The target is a Knr4/Smi1-like domain-containing protein from Actinomycetes.

Target sequence: MRTRIELAGTFRLNPPASPAAIEREEVAYGGPLPQAYVELLQVSNGMCTDGSLSVLGAEGVVQRNADYEVQTCLPGYFMIGDDGGGSAILLNLRDRRIYEVDMGAMDEASLELCSESLDGLLALGTTLGEREG

Starting antibody Fv, numbered sequentially along each chain: VH: DVQLQESGPSLVKPSQTLSLTCSVTGDPISRKAWSWIRKFPGNRLEYMGYVLSDGEVVYNPSLKSRISITRDTSKNQYYLDLNSVTTEDTATYYCANGWLDYWGQGTLVTVSA VL: DIVLTQSPATLSVTPGNSVSLSCRASQSISALLHWYQQKSHESPRLLIKAANERASGIPSRFSGSGSGTDFTLSINSVETEDFGMYFCQQSYSLPLTFGGGTKLEIK

All structures and binding effects described here are predicted by computation, and none has been measured in a laboratory.

Does VH p.Lys32Glu leave the antibody binding the target better or worse than the starting sequence?

Result: Better, by prediction. This CDR-H1 position only grazes target Glu23, as either lysine or glutamate, and bringing a negative charge near an acidic residue is not an obvious gain. Nearby, VH Asp54 begins to pack against target Ala20, so the benefit may be indirect. The mutant becomes the parent sequence for the next round.

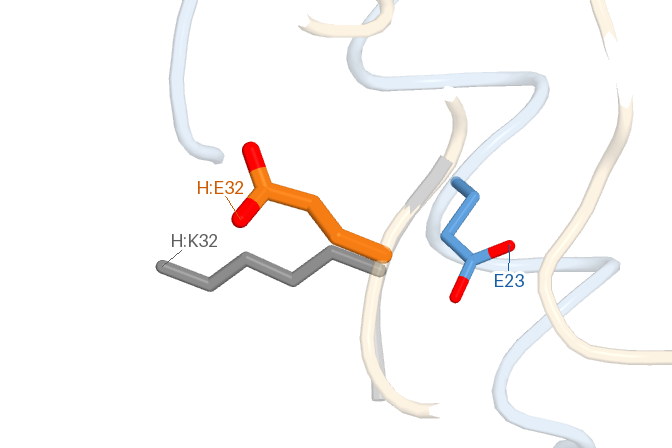
VH p.Lys32Glu beside target Glu23, with the old side chain in gray, the new one in orange and the target in blue. Dashes in these pictures mark polar contacts in a single prediction; the discussion ignores those that don't recur across predictions.

Is the effect of VH p.Arg31Gln/p.Gly98Phe on affinity positive, negative or null?

Result: Strongly negative, as modelled. In the parent sequence, Arg31 of CDR-H1 brushes target Glu23 and Gly98 of CDR-H3 brushes target Val27. The mutant cannot be placed on the target with confidence. Losing a positive charge near Glu23 or forcing in a bulky ring could each be responsible, and the round cannot separate them. Both mutations are dropped.

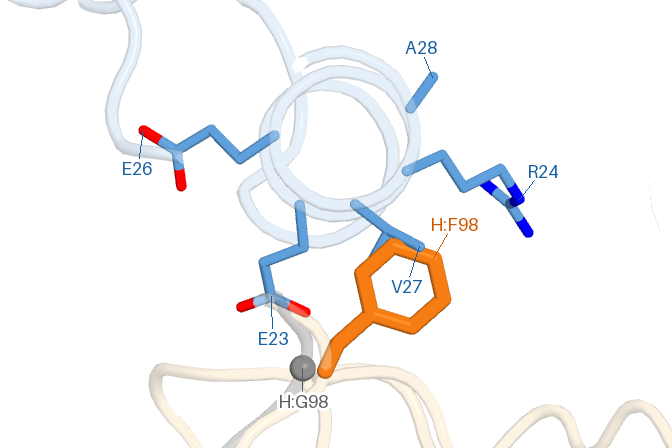
VH p.Gly98Phe laid onto the parent's pose, with target Glu23, Arg24, Glu26, Val27 and Ala28.

Does VL p.Leu32Arg affect how the antibody binds the target?

Result: It seems to: predicted binding weakens sharply. Leu32 in CDR-L1 packs against target Val62. Arginine keeps that contact, reaches target Ala28 and donates a hydrogen bond to target Gln63, yet the design fares much worse. One possible reason is the cost of partly burying a charge among nonpolar side chains with no acidic partner. Leucine stays.

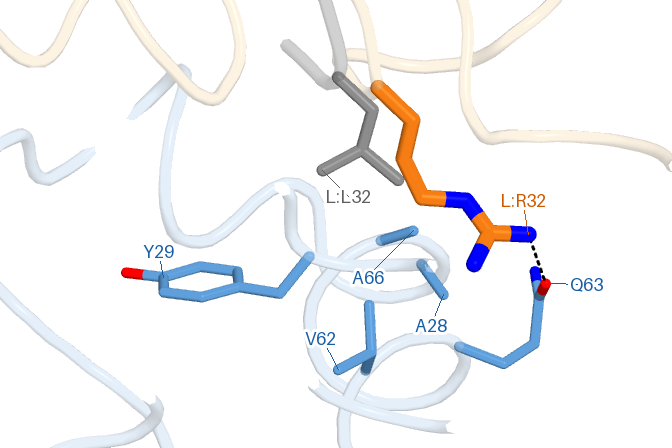
VL p.Leu32Arg with target Ala28, Tyr29, Val62, Gln63 and Ala66.

Does the antibody carrying VL p.Ser91Thr bind the target better or worse than the parent sequence?

Result: Neither; computed binding looks about equal. Ser91 in CDR-L3 rests against target Ala28 and hydrogen-bonds to its backbone. Threonine retains the hydroxyl and both interactions, and also packs against target Val27. Its extra methyl group appears to fit without adding much, and serine is retained.

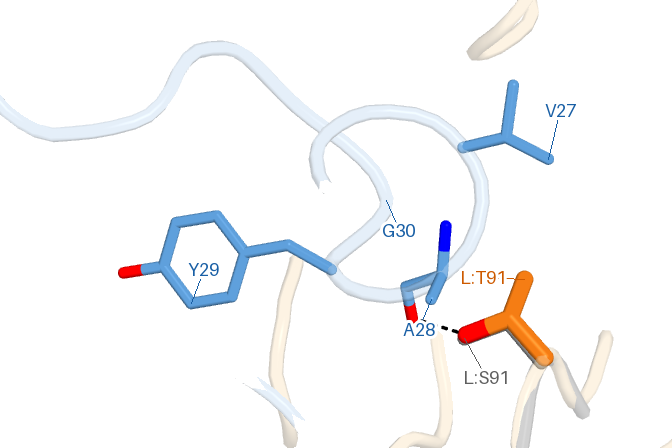
VL p.Ser91Thr with target Val27, Ala28, Tyr29 and Gly30.

What effect does VH p.Gly98Leu have on affinity: positive, negative or null?

Result: Positive, according to the prediction. Leucine makes only glancing contact with target Val27, as glycine does, but the antibody settles into a different pose. The backbone of VH Ala33 gains a hydrogen bond to target Glu23, VH Ser53 packs against target Pro19, and VH Asp54 forms a salt bridge with target Arg24. In exchange, packing is lost between VH Leu52 and target Ala20, VL Ser30 and target Ala66, and VL Leu32 and target Val62.

Leucine is larger and less flexible in its backbone than glycine, so it may shape CDR-H3 in a way that seats VH better on the target's charged helix. Leu98 joins Glu32 in the parent sequence.

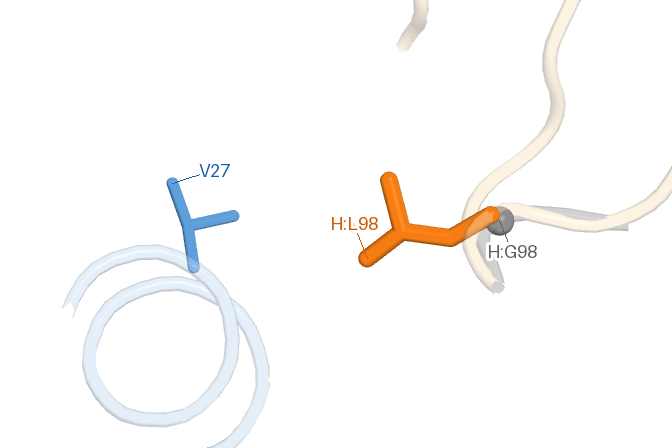
VH p.Gly98Leu near target Val27, with the old antibody laid onto the new pose.

Does VH p.Glu32His have any bearing on binding?

Result: It does not appear to, in the model. Histidine remains at the fringe of target Glu23, while VH Ser53 trades its packing on target Pro19 for a hydrogen bond to the backbone of target Ala20. Since histidine serves about as well as glutamate, the earlier gain here may owe more to removing lysine than to adding a negative charge. The parent sequence keeps Glu32.

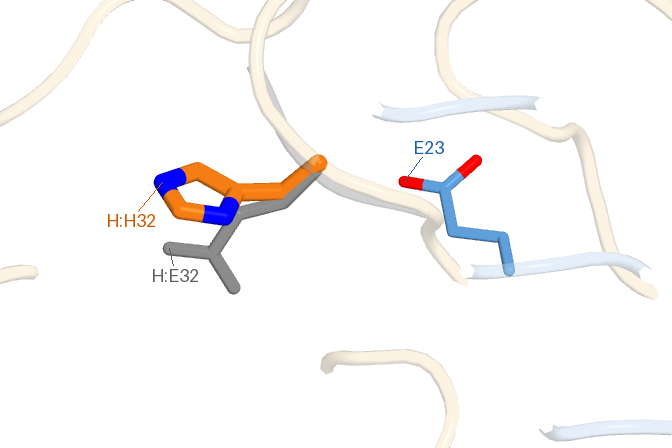
VH p.Glu32His beside target Glu23.

With VH p.Ser53Met/p.Trp99Tyr, does the antibody bind better or worse than the parent sequence?

Result: Far worse, by prediction. Ser53 in CDR-H2 packs against target Pro19 and hydrogen-bonds to target Glu23, with both side chain and backbone involved. Trp99 in CDR-H3 hydrogen-bonds to target Glu26 and lies across Glu26, Val27 and the target's Gly30, Gly31 and Pro32 loop. No reliable pose emerges for the mutant. Methionine lacks serine's hydroxyl and tyrosine offers a smaller ring system, so either or both could be at fault. Neither is kept.

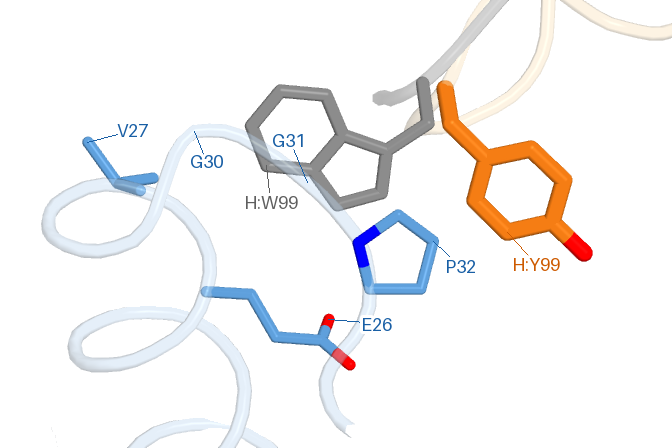
VH p.Trp99Tyr laid onto the parent's pose, with target Glu26, Val27, Gly30, Gly31 and Pro32.

Is the combined effect of VH p.Glu32His/VL p.Leu96Tyr on affinity positive, negative or null?

Result: The computed effect is positive. His32 again just grazes target Glu23, and VH Ser53 again swaps target Pro19 for the Ala20 backbone. In CDR-L3, Leu96 has no lasting contact with the target, whereas tyrosine just reaches target Val27. Histidine alone makes no clear difference on this same parent, which points to Tyr96, by itself or together with His32. So light a contact does not fully explain the gain. Both mutations enter the parent sequence.

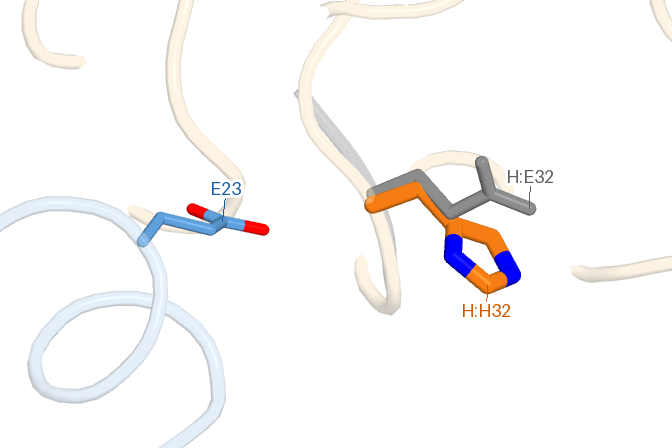
VH p.Glu32His, one of this round's mutations, next to target Glu23.

Does VH p.Trp99Gly alter binding to the target?

Result: It seems to: modelled binding weakens. Glycine makes no persistent contact, so the hydrogen bond to target Glu26 and the packing from there to target Pro32 disappear. VH Leu98 moves against target Val27 without making up the loss. The target's glycines leave their backbone exposed, a surface that probably suits a broad, flat indole ring. Tryptophan stays.

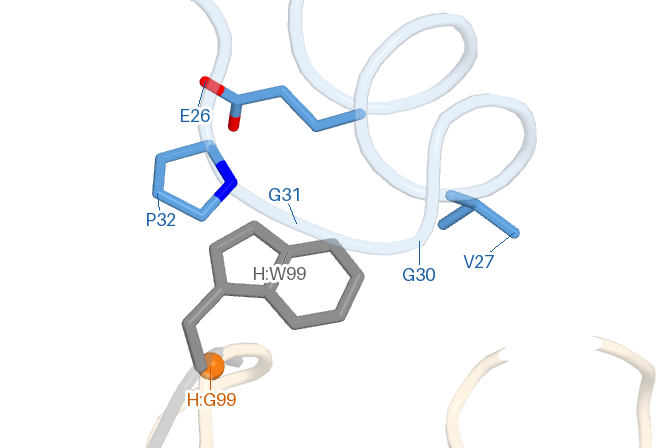
VH p.Trp99Gly with target Glu26, Val27, Gly30, Gly31 and Pro32.

After VH p.Glu56Asp/p.Trp99Ala, does the antibody bind the target better or worse than the parent sequence?

Result: It is predicted to bind much worse. Aspartate at position 56 of CDR-H2 preserves glutamate's salt bridge with target Arg24, despite its shorter reach. Ala99 only skims target Gly30 and Gly31, giving up tryptophan's broad packing and its bond to target Glu26. The pose shifts, and VH Leu98 packs against target Val27. Loss of the ring plausibly contributes, but this round cannot apportion the cost. The pair is discarded.

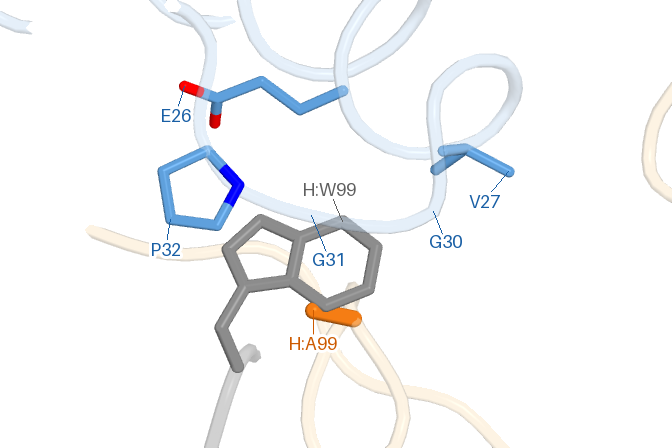
VH p.Trp99Ala, one of this round's mutations, with target Glu26, Val27, Gly30, Gly31 and Pro32.

Does VL p.Tyr92Gln have a positive, negative or null effect on affinity?

Result: Essentially null, as computed. Neither side chain at this CDR-L3 position holds a contact with the target, which probably explains why an aromatic ring and a polar amide serve about equally. The parent sequence is unchanged.

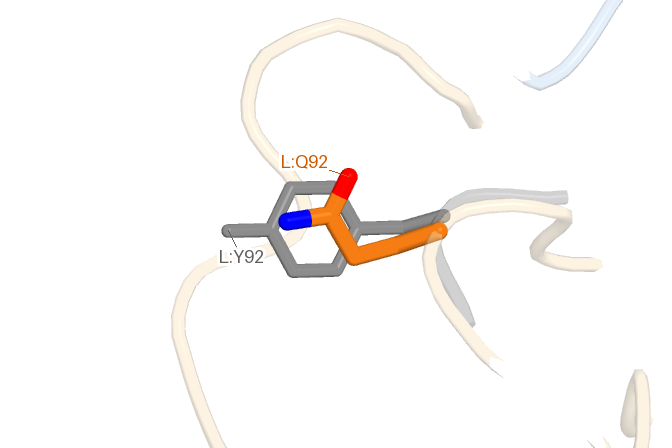
VL p.Tyr92Gln, with no target residue close enough to be drawn.

Does VH p.Leu98Gly influence how the antibody binds?

Result: It seems to: predicted binding weakens. Either residue only brushes target Val27, but the pose moves again. VH Ala33 loses its backbone hydrogen bond and packing with target Glu23, and VH Ser53 loses its bond to the target's Ala20 backbone. VH Leu52 regains packing on target Ala20, and VL Ser30 packs against target Ala66 and bonds to its backbone, apparently without compensating. This reversal supports the inference that leucine acts through the overall pose, and Leu98 is kept.

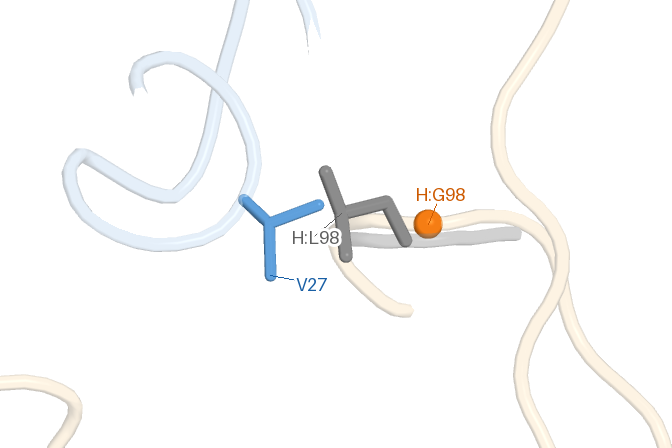
VH p.Leu98Gly near target Val27, with the old antibody laid onto the new pose.

Does VL p.Ala31Thr leave the antibody binding the target better or worse than the parent sequence?

Result: Neither; modelled binding is about the same. This CDR-L1 position has no consistent contact with the target before or after, so threonine's hydroxyl and added bulk seem to find no partner there. Alanine remains.

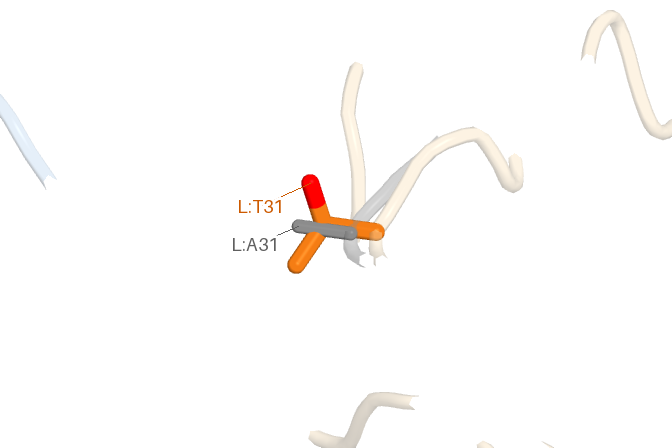
VL p.Ala31Thr, with no target residue near enough to show.

Is the effect of VH p.Asp101Gln on affinity positive, negative or null?

Result: Null, as far as the prediction can tell. Although it belongs to CDR-H3, position 101 does not steadily engage the target as either residue, and removing its charge seems to matter little. The mutation is not carried forward.

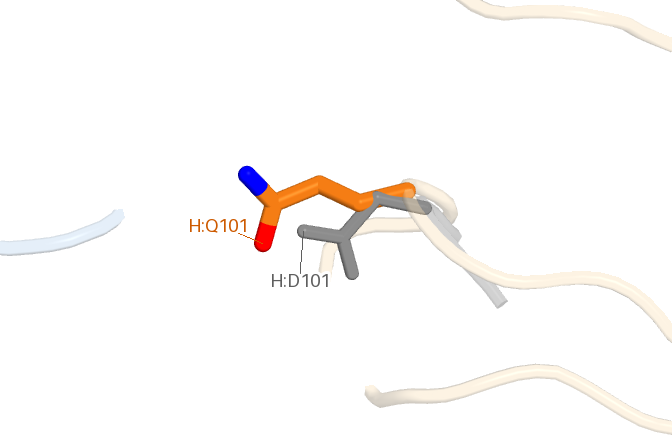
VH p.Asp101Gln, with no target residue within drawing range.

Does VH p.Trp99Ala on its own affect binding?

Result: It seems to: computed binding weakens. Alanine keeps no stable contact with the target, and VH Leu98 again packs against target Val27 without replacing the ring. As with glycine, the likely cause is the loss of tryptophan's packing and its hydrogen bond to target Glu26. The drop is smaller than with VH p.Glu56Asp/p.Trp99Ala, suggesting that Asp56 adds a cost in that setting even though its salt bridge survives. Trp99 stays.

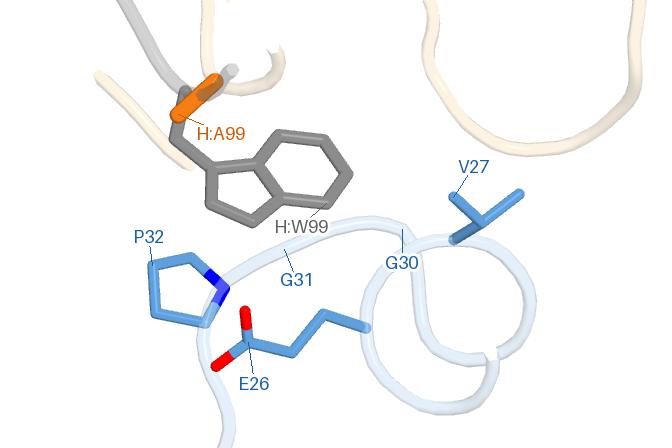
VH p.Trp99Ala with target Glu26, Val27, Gly30, Gly31 and Pro32.

Which design comes out best overall?

It is the one carrying VH p.Lys32His/VH p.Gly98Leu/VL p.Leu96Tyr, which has a confidently modelled interface and is predicted to bind far better than the starting antibody.

Final sequence: VH: DVQLQESGPSLVKPSQTLSLTCSVTGDPISRHAWSWIRKFPGNRLEYMGYVLSDGEVVYNPSLKSRISITRDTSKNQYYLDLNSVTTEDTATYYCANLWLDYWGQGTLVTVSA VL: DIVLTQSPATLSVTPGNSVSLSCRASQSISALLHWYQQKSHESPRLLIKAANERASGIPSRFSGSGSGTDFTLSINSVETEDFGMYFCQQSYSLPYTFGGGTKLEIK

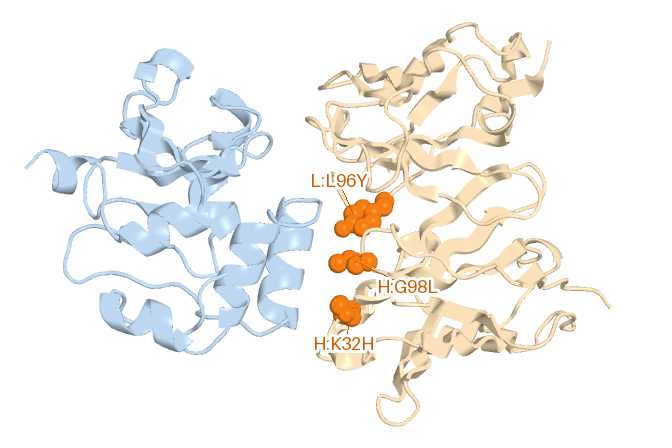
The final complex, with the target in pale blue, the antibody in pale orange and the side chains that differ from the start as orange spheres.

What does this target want from a binder?

The predictions favor polar and acidic partners along the target helix bearing Ala20, Glu23 and Arg24. Target Glu23 takes hydrogen bonds from the VH Ala33 backbone and from the small hydroxyl residue VH Ser53, which also bonds to the Ala20 backbone. Target Arg24 pairs with VH Asp54 and Glu56 and packs against VH Leu52. Farther along, the models favor aromatics: VH Tyr50 on target Val27, and above all VH Trp99, spanning target Glu26 to Pro32. VL Leu32 and Ser91 finish against target Gly30, with the serine bonding to its backbone.

At the margins, the predictions prefer leucine to glycine at VH 98, glutamate or histidine to lysine at VH 32, and tyrosine at VL 96, tested only alongside VH His32. The mutations tried at VL 31, VL 91, VL 92 and VH 101 make little predicted difference. The models argue against shrinking VH Trp99 or putting arginine at VL 32, and against the pairs VH p.Arg31Gln/p.Gly98Phe, VH p.Ser53Met/p.Trp99Tyr and VH p.Glu56Asp/p.Trp99Ala.